Reshaping a minibinder against an SH3b domain-containing protein

Our target is an SH3b domain-containing protein from Burkholderiaceae, possibly just one domain of it: MSVAAQIVVAAQTAAANSVPIQRTVSDGPFTVVAGGLGSGETVTMQVQDASGNWQNVPSAIAPQLGSTVPALVMAYPGIFRFAKTATAAAVGVVLYSI

Our starting design is a minibinder of 94 residues: SSSEERFRRFLRFLEALSSGDTNLKGASKEEVREGLRLAREANLTLRIPRWGGHYVLIFERVSRRTGKALIVIFPASREKAERARERFEELAAQ

Folding the sequences together gives this model.
């Protein structure tokens, strides 16, 4: 069994949003990683609501990725995306499926 | 790599716990042993908030070496959340 990796934001300094990523209950957990985030630089997990608009996942559920939280594992179903701020170093966002 | 294998074992332990399986059948003995160590060392915590009409199990592990956190988030029914909390607290107390 191998870990599948998907680059959802190419490593870059510009602010960027990933493509939508649909997860169902049967898909199991995925890991999102954004290494190299500096002070004040974040990646925010967003979820699509019934109208198709993007809402931040509440921080009480999924904090922003940052310098002290470089990875997050989500097994909750939904249509997600990851919104990256501008960053001093080239930072990308990678998903790993287990 | 060995770090990747340790990560997978940890996640399987959490998946087994999140399913409400008090015997942790979804995880190997080694996976359970590693999870118990982390829970007992008090660097693994569990919160169970409500979100979107569901319960959500949120495990947080903070590395003592680096201070960095890993957050692992599972959906749960009320019954599974209650069982997971009971088992988690029992394991952390051992």
């Amino acid at each position: 069994m191998s870990v599948a990796a998907q680059i959802v934001v190419a490593a870059q300094t510009a602010a960027a949003n990933s493509v939508p990523i649909q997860r169902t209950v049967s898909d199991g957990p995925f890991t999102v990683v954004a290494g190299g985030l500096g002070s004040g630089e974040t990646v925010t997990m967003q979820v699509q609501d019934a109208s198709g608009n993007w809402q931040n996942v509440p921080s009480a559920i999924a904090p922003q990725l940052g310098s002290t939280v470089p990875a997050l594992v989500m097994a909750y179903p939904g249509i997600f995306r990851f919104a990256k701020t501008a960053t001093a170093a080239a930072v990308g966002v990678v998903l790993y499926s287990i | 790599s060995s770090s990747e294998e340790r990560f997978r074992r940890f996640l399987r332990f959490l998946e087994a716990l999140s399913s409400g399986d008090t015997n942790l059948k979804g995880a190997s003995k080694e996976e359970v042993r590693e999870g118990l160590r982390l829970a007992r060392e008090a660097n693994l915590t569990l919160r169970i908030p409500r979100w979107g009409g569901h319960y959500v199990l949120i495990f947080e592990r903070v590395s003592r070496r680096t201070g960095k956190a890993l957050i692992v988030i599972f959906p749960a029914s009320r019954e599974k959340a209650e069982r997971a909390r009971e088992r988690f607290e029992e394991l952390a107390a051992q």

The site is largely nonpolar. The binder's third strand pairs with the target's backbone at T68, V73 and A75, while side chains from its first two strands lie against the target's I61 and Y76, and its first helix reaches the target's V73. Every structure here is computed, as is every verdict on whether binding rises, falls or holds; nothing is measured. Each trial edits the best design so far, which I call the working design.

We begin with three edits to the binder: F to L at position 7, R to S at position 8 and V to I at position 72. In the first helix, F7 grazes the target's T31, V73 and I98, and R8 grazes its first three residues. V72, in the third strand, rests on the target's V73. Predicted recognition of the target is far poorer than in the working design. No reliable pose emerges, and we cannot tell which edit is responsible.

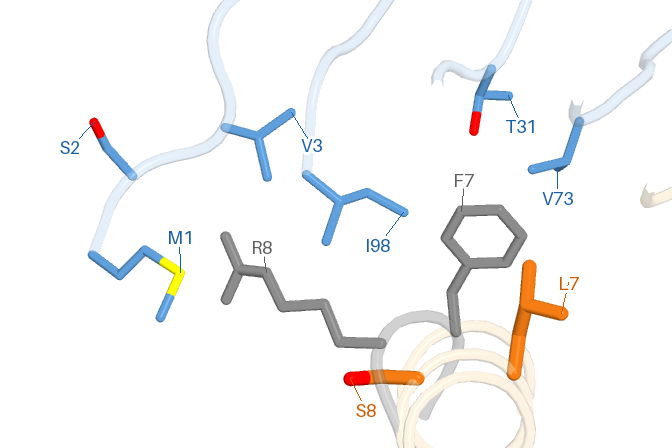
F to L at 7 and R to S at 8, overlaid on the earlier pose near the target's S2, V3, T31, V73 and I98, with old side chains gray, new ones orange and target residues blue. Here and below, any dashes link polar atoms that lie close in one sampled model; the discussion ignores those that don't recur across predictions.

Next is P to I at position 75, where the binder's third strand sets a proline against the target's A75 and Y76. The change is predicted to hurt binding badly, and the model cannot place the binder with confidence. Isoleucine is also nonpolar, so the loss may lie in proline's compact ring or its restraint of the backbone.

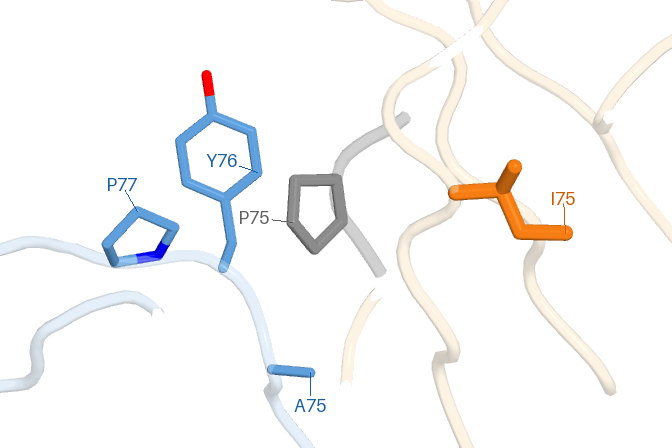
P to I at 75, overlaid on the earlier pose beside the target's A75, Y76 and P77.

Now take I to V at position 71. This third-strand residue touches the target's P63 and hydrogen-bonds, backbone to backbone, with the target's V73. For this variant, modelled binding improves, and it becomes the working design. Valine keeps both interactions. The contacts do not explain the gain, though shedding one carbon may let the strands sit together more comfortably.

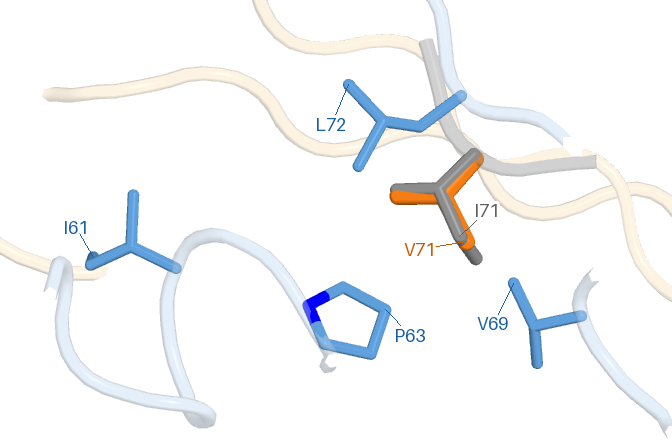
I to V at 71, with the target's I61, P63, V69 and L72.

The next trial combines P to N at position 49, W to F at position 51 and L to V at position 70. In the binder's first strand, P49 touches the target's I61, and W51 spans the target's V47, V57, P58, I61 and Y76. The binder's L70 lies on the target's A71 and L72. With these edits, the binder appears in the model to bind far less tightly, and has no dependable pose. Shrinking such a well-connected tryptophan is a plausible cause, but the other edits also remove nonpolar surface.

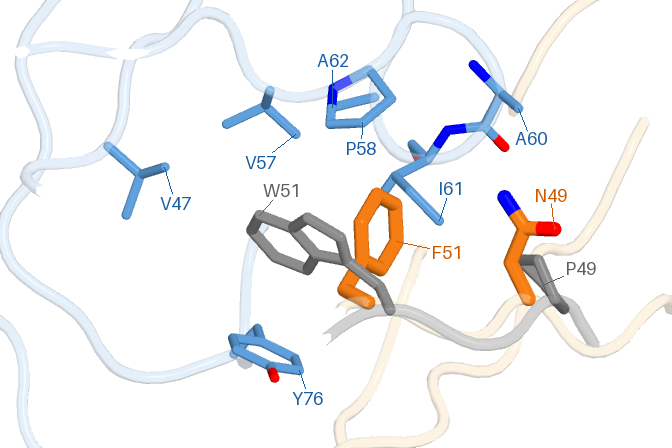
W to F at 51 and P to N at 49, overlaid on the earlier pose among the target's V47, V57, P58, I61 and Y76.

We then try H to E at position 54, V to Y at position 72 and F to L at position 74. The binder's H54, in the second strand, brushes the target's Y76, while V72 and F74 cover the target's V73 and A75. Binding-wise, the variant is predicted to be severely impaired, with no convincing complex. A new charge, a bulkier side chain and a lost ring arrive together, and their effects cannot be separated.

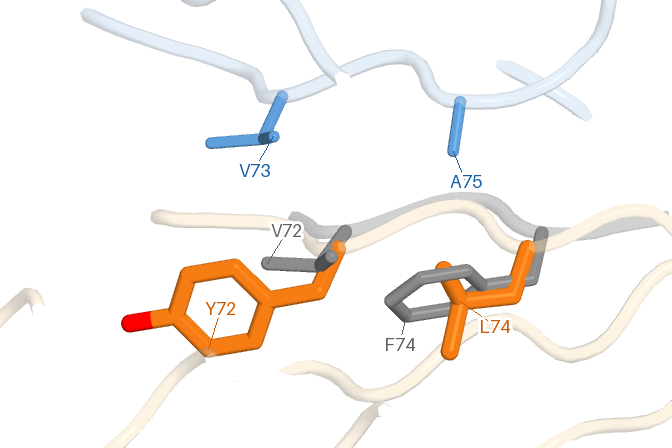
F to L at 74 and V to Y at 72, overlaid on the earlier pose by the target's V73 and A75.

We return to the proline that meets the target's A75 and Y76, with P to L at position 75. In silico, this should lower affinity sharply. Again the binder finds no trustworthy pose. Two differently branched nonpolar replacements now fare alike, which suggests that proline's shape matters more here than greasiness.

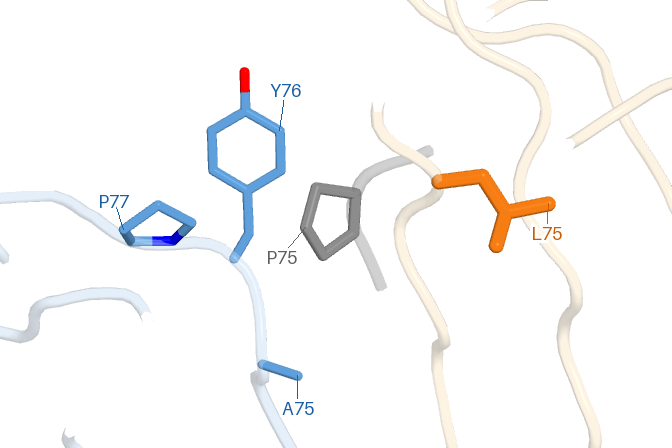
P to L at 75, overlaid on the earlier pose beside the target's A75, Y76 and P77.

Consider R to L at position 61, a second-strand residue of the binder with no lasting contact with the target. Computed recognition is about equal to that of the working design, so we keep arginine. Leucine makes no lasting contact either, which probably explains the indifference. Elsewhere, the binder's L11 picks up the target's I98, without evident benefit.

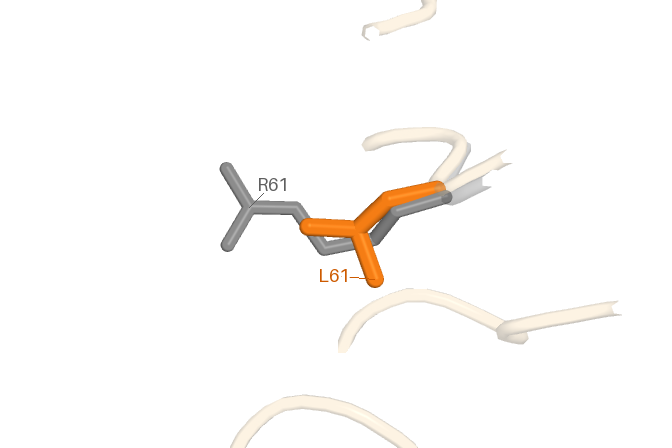
R to L at 61, with no target residue near enough to draw.

Next comes L to M at position 70, where the binder's leucine rests on the target's A71 and L72. The change is expected to hurt binding. Methionine lies on the target's V73 instead, and two other contacts disappear: the binder's V56 with the target's Y76, and the binder's P75 with the target's A75. The longer, unbranched chain may shift how the whole sheet sits.

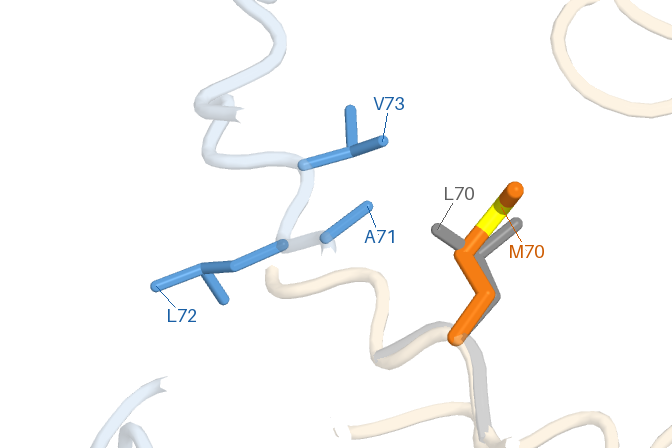
L to M at 70, with the target's A71, L72 and V73.

Close by, we try K to Y at position 68. The binder's lysine hydrogen-bonds to the backbone of the target's S67 and leans on its P70. For this variant, predicted binding deteriorates greatly, and no credible pose remains. A slim, flexible chain with a terminal amine can both cover a proline and reach a backbone carbonyl; a rigid ring probably cannot do both here.

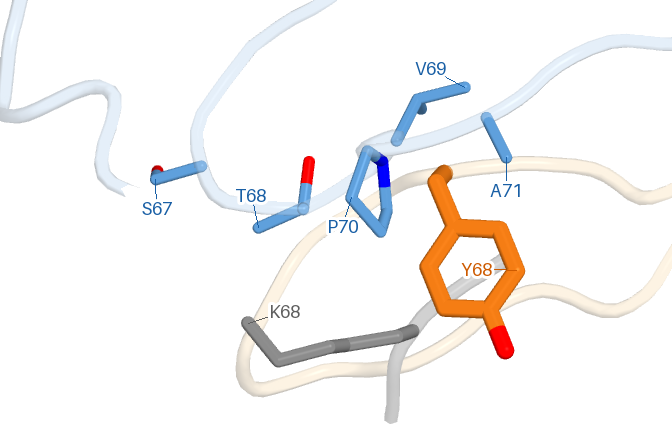
K to Y at 68, overlaid on the earlier pose near the target's S67, T68 and P70.

Now we combine P to V at position 49, A to S at position 69 and I to V at position 73. The binder's P49 touches the target's I61, and A69 pairs with the backbone of the target's T68. I73 contacts the target's I61, A62 and M74 and pairs with its V73 and A75. With these edits, the binder appears to bind more tightly in the model, and all three enter the working design. The contacts persist, except that the smaller residue at 73 no longer reaches A62. Valine suits a strand better than proline, and trimming 73 may ease crowding, but no single edit can take the credit.

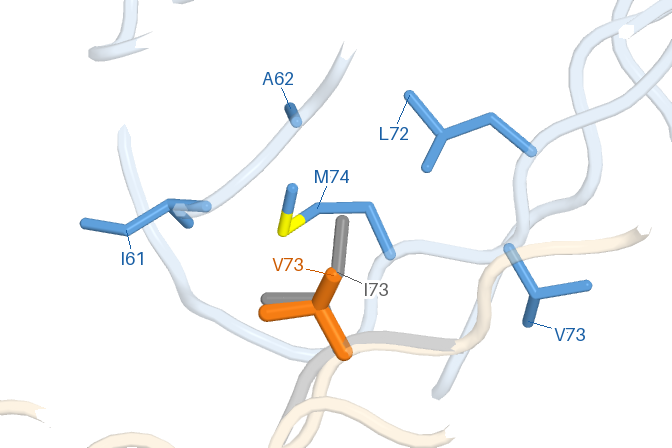
I to V at 73, with the target's I61, A62, L72, V73 and M74.

In the binder's first strand, we try R to I at position 47. The arginine hydrogen-bonds to the backbone of the target's A60. Binding-wise, the prediction is heavily impaired, and the binder's placement becomes uncertain. Isoleucine's side chain cannot donate a hydrogen bond, so we have probably lost a polar anchor.

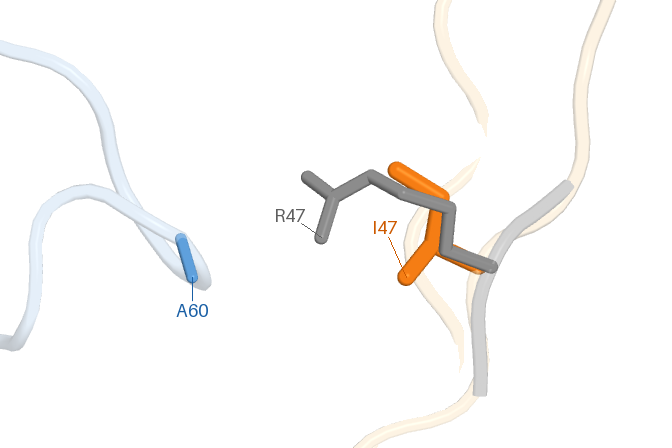
R to I at 47, overlaid on the earlier pose next to the target's A60.

Then comes V to T at position 56, a second-strand residue that sits against the target's Y76. In silico, this should lower affinity. Threonine keeps the contact and even adds a hydrogen bond to Y76. The two side chains are nearly the same shape, so the new bond likely fails to repay the cost of taking a hydroxyl out of water.

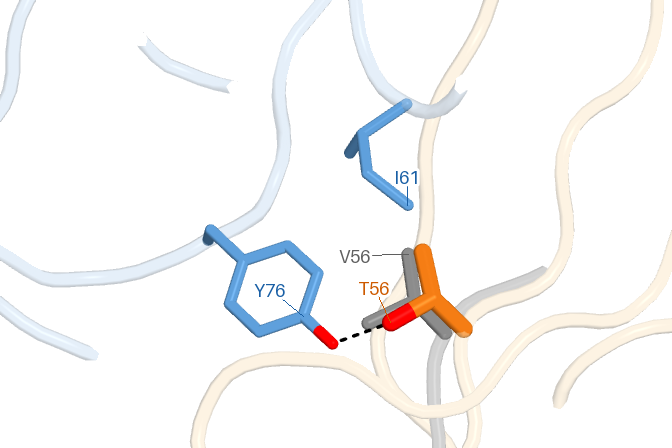
V to T at 56, with the target's I61 and Y76.

We move to a binder loop for G to R at position 52, where glycine only skims the target's Y76. Predicted recognition is improved over the working design, and we carry the arginine forward. It lightly touches the target's V47, Q48 and Y76. A longer reach may add a little contact at the rim, although such faint touches are a thin explanation.

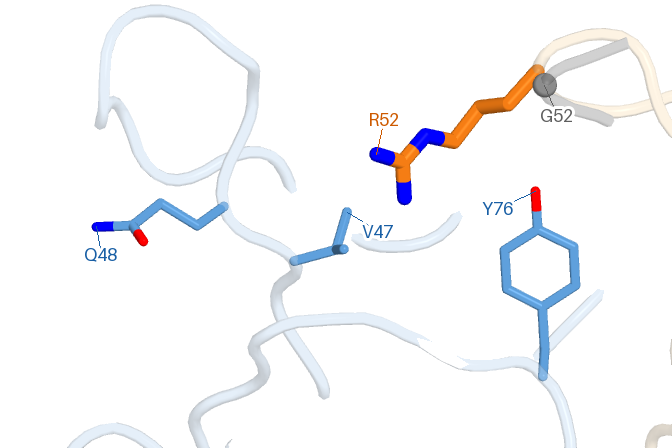
G to R at 52, with the target's V47, Q48 and Y76.

Next is F to Y at position 74, where the binder's ring covers the target's A75. The change is computed to be roughly neutral for binding, and phenylalanine stays. Tyrosine covers the same alanine, suggesting room for its hydroxyl. Elsewhere, the binder's R8 gains the target's M1, while its L11 loses the target's I98 and its H54 loses a hydrogen bond to the target's Y76.

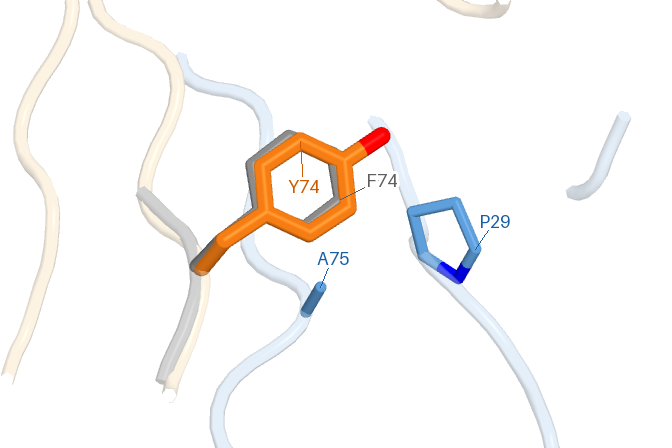
F to Y at 74, with the target's P29 and A75.

We now combine R to D at position 52, I to R at position 58 and V to I at position 73. The binder's R52 skims the target's V47, Q48 and Y76, its I58 rests on the target's I61, and its V73 contacts the target's I61 and M74. For this variant, modelled binding deteriorates markedly. Aspartate makes no lasting contact, and isoleucine keeps valine's partners. The new arginine leaves I61, lies on the target's A60 and bonds to the backbone of S59 and A60, while the binder's R47 loses its own bond to A60. The binder's V56 and R8 pick up the target's I61 and M1, respectively. The two arginines may compete, but any of the edits could contribute.

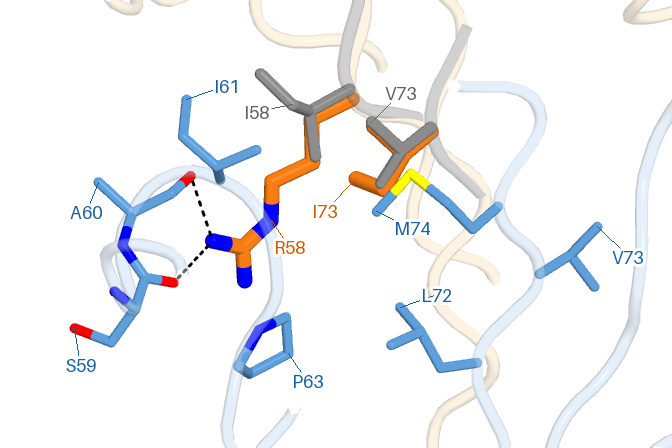
V to I at 73 and I to R at 58, with the target's S59, A60, I61, V73 and M74.

Back in the binder's helix, we try R to Q at position 8, which brushes the target's S2, V3 and I98. With this edit, the binder appears in the model to bind about as tightly, and the working design stands. Glutamine settles on the target's I98 as the binder's L11 lets go of it, perhaps an even trade.

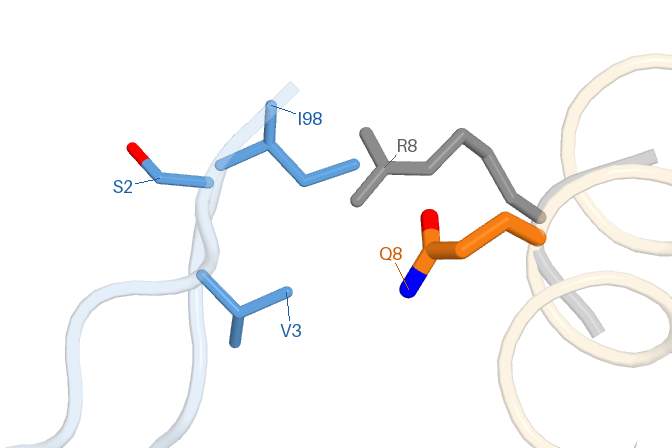
R to Q at 8, with the target's S2, V3 and I98.

One helical turn away is E to S at position 4, where the binder's glutamate grazes the target's S2 and V3. Binding-wise, the variant is predicted to be essentially unchanged, and we keep glutamate. Serine has no lasting contact, and the binder's L11 again loses the target's I98. These peripheral touches seem to contribute little.

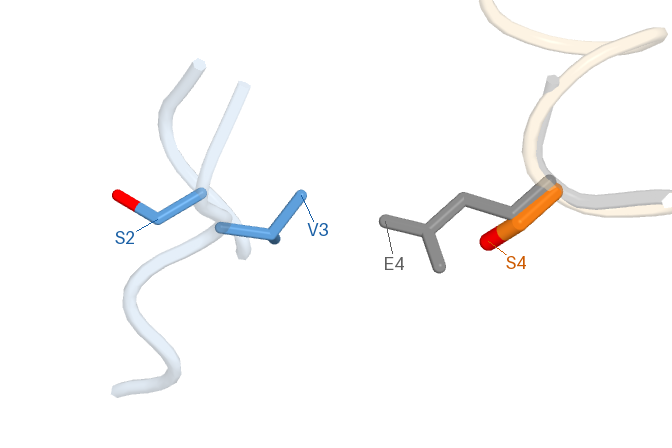
E to S at 4, with the target's S2 and V3.

In the third strand, we try L to I at position 70, V to I at position 71 and V to I at position 73. The binder's L70 touches the target's A71, V71 touches its P63 and L72, and V73 touches its I61 and M74. In silico, these edits should lower affinity considerably. The backbone pairing at 71 and 73 survives, but residue 70 only grazes the target's A71 and V73, residue 71 loses L72, and residue 73 regains A62. Crowding is a reasonable guess, consistent with the earlier gain from valine alone at 71, though the blame cannot be apportioned.

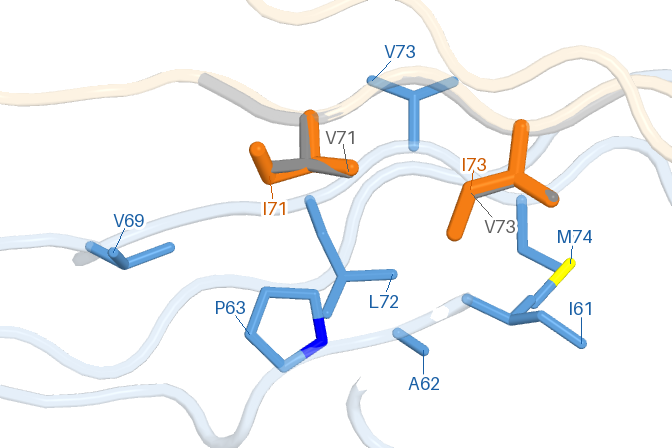
V to I at 73 and at 71, with the target's I61, A62, P63, L72 and M74.

The best design therefore carries valine at 49, 71 and 73, arginine at 52 and serine at 69. It is predicted to bind far better than the start, with a confidently modelled interface. Its sequence is: SSSEERFRRFLRFLEALSSGDTNLKGASKEEVREGLRLAREANLTLRIVRWRGHYVLIFERVSRRTGKSLVVVFPASREKAERARERFEELAAQ

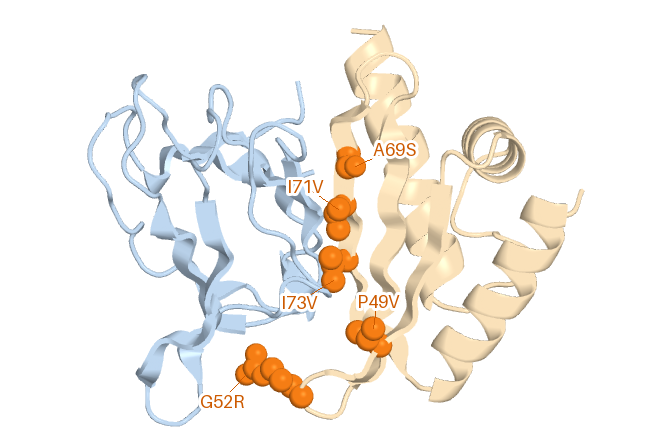
The whole final complex, with the target pale blue, the binder pale orange and side chains that differ from the start as orange spheres.

So what does this target want? The predictions favor a binder strand paired with the target's backbone at T68, V73 and A75. Along that strand they favor leucine at 70, valine at 71 and proline at 75, with either phenylalanine or tyrosine at 74. Valine at 73, like valine at 49 and serine at 69, has support only as part of a group.

Around the target's I61 and Y76, the favored design offers nonpolar side chains: valine at 56 and, though never tested alone, tryptophan at 51 and isoleucine at 58. At the edges, the predictions favor long, positively charged residues: arginine at 47 for the target's A60 backbone, lysine at 68 beside its P70, and arginine at 52. Binder positions 4, 8 and 61 tolerate the single edits tried. The predictions argue against extra bulk at 71, methionine at 70, leucine or isoleucine at 75, stripping the charged side chains from 47 or 68, and trading nonpolar contact at 56 for a hydrogen bond.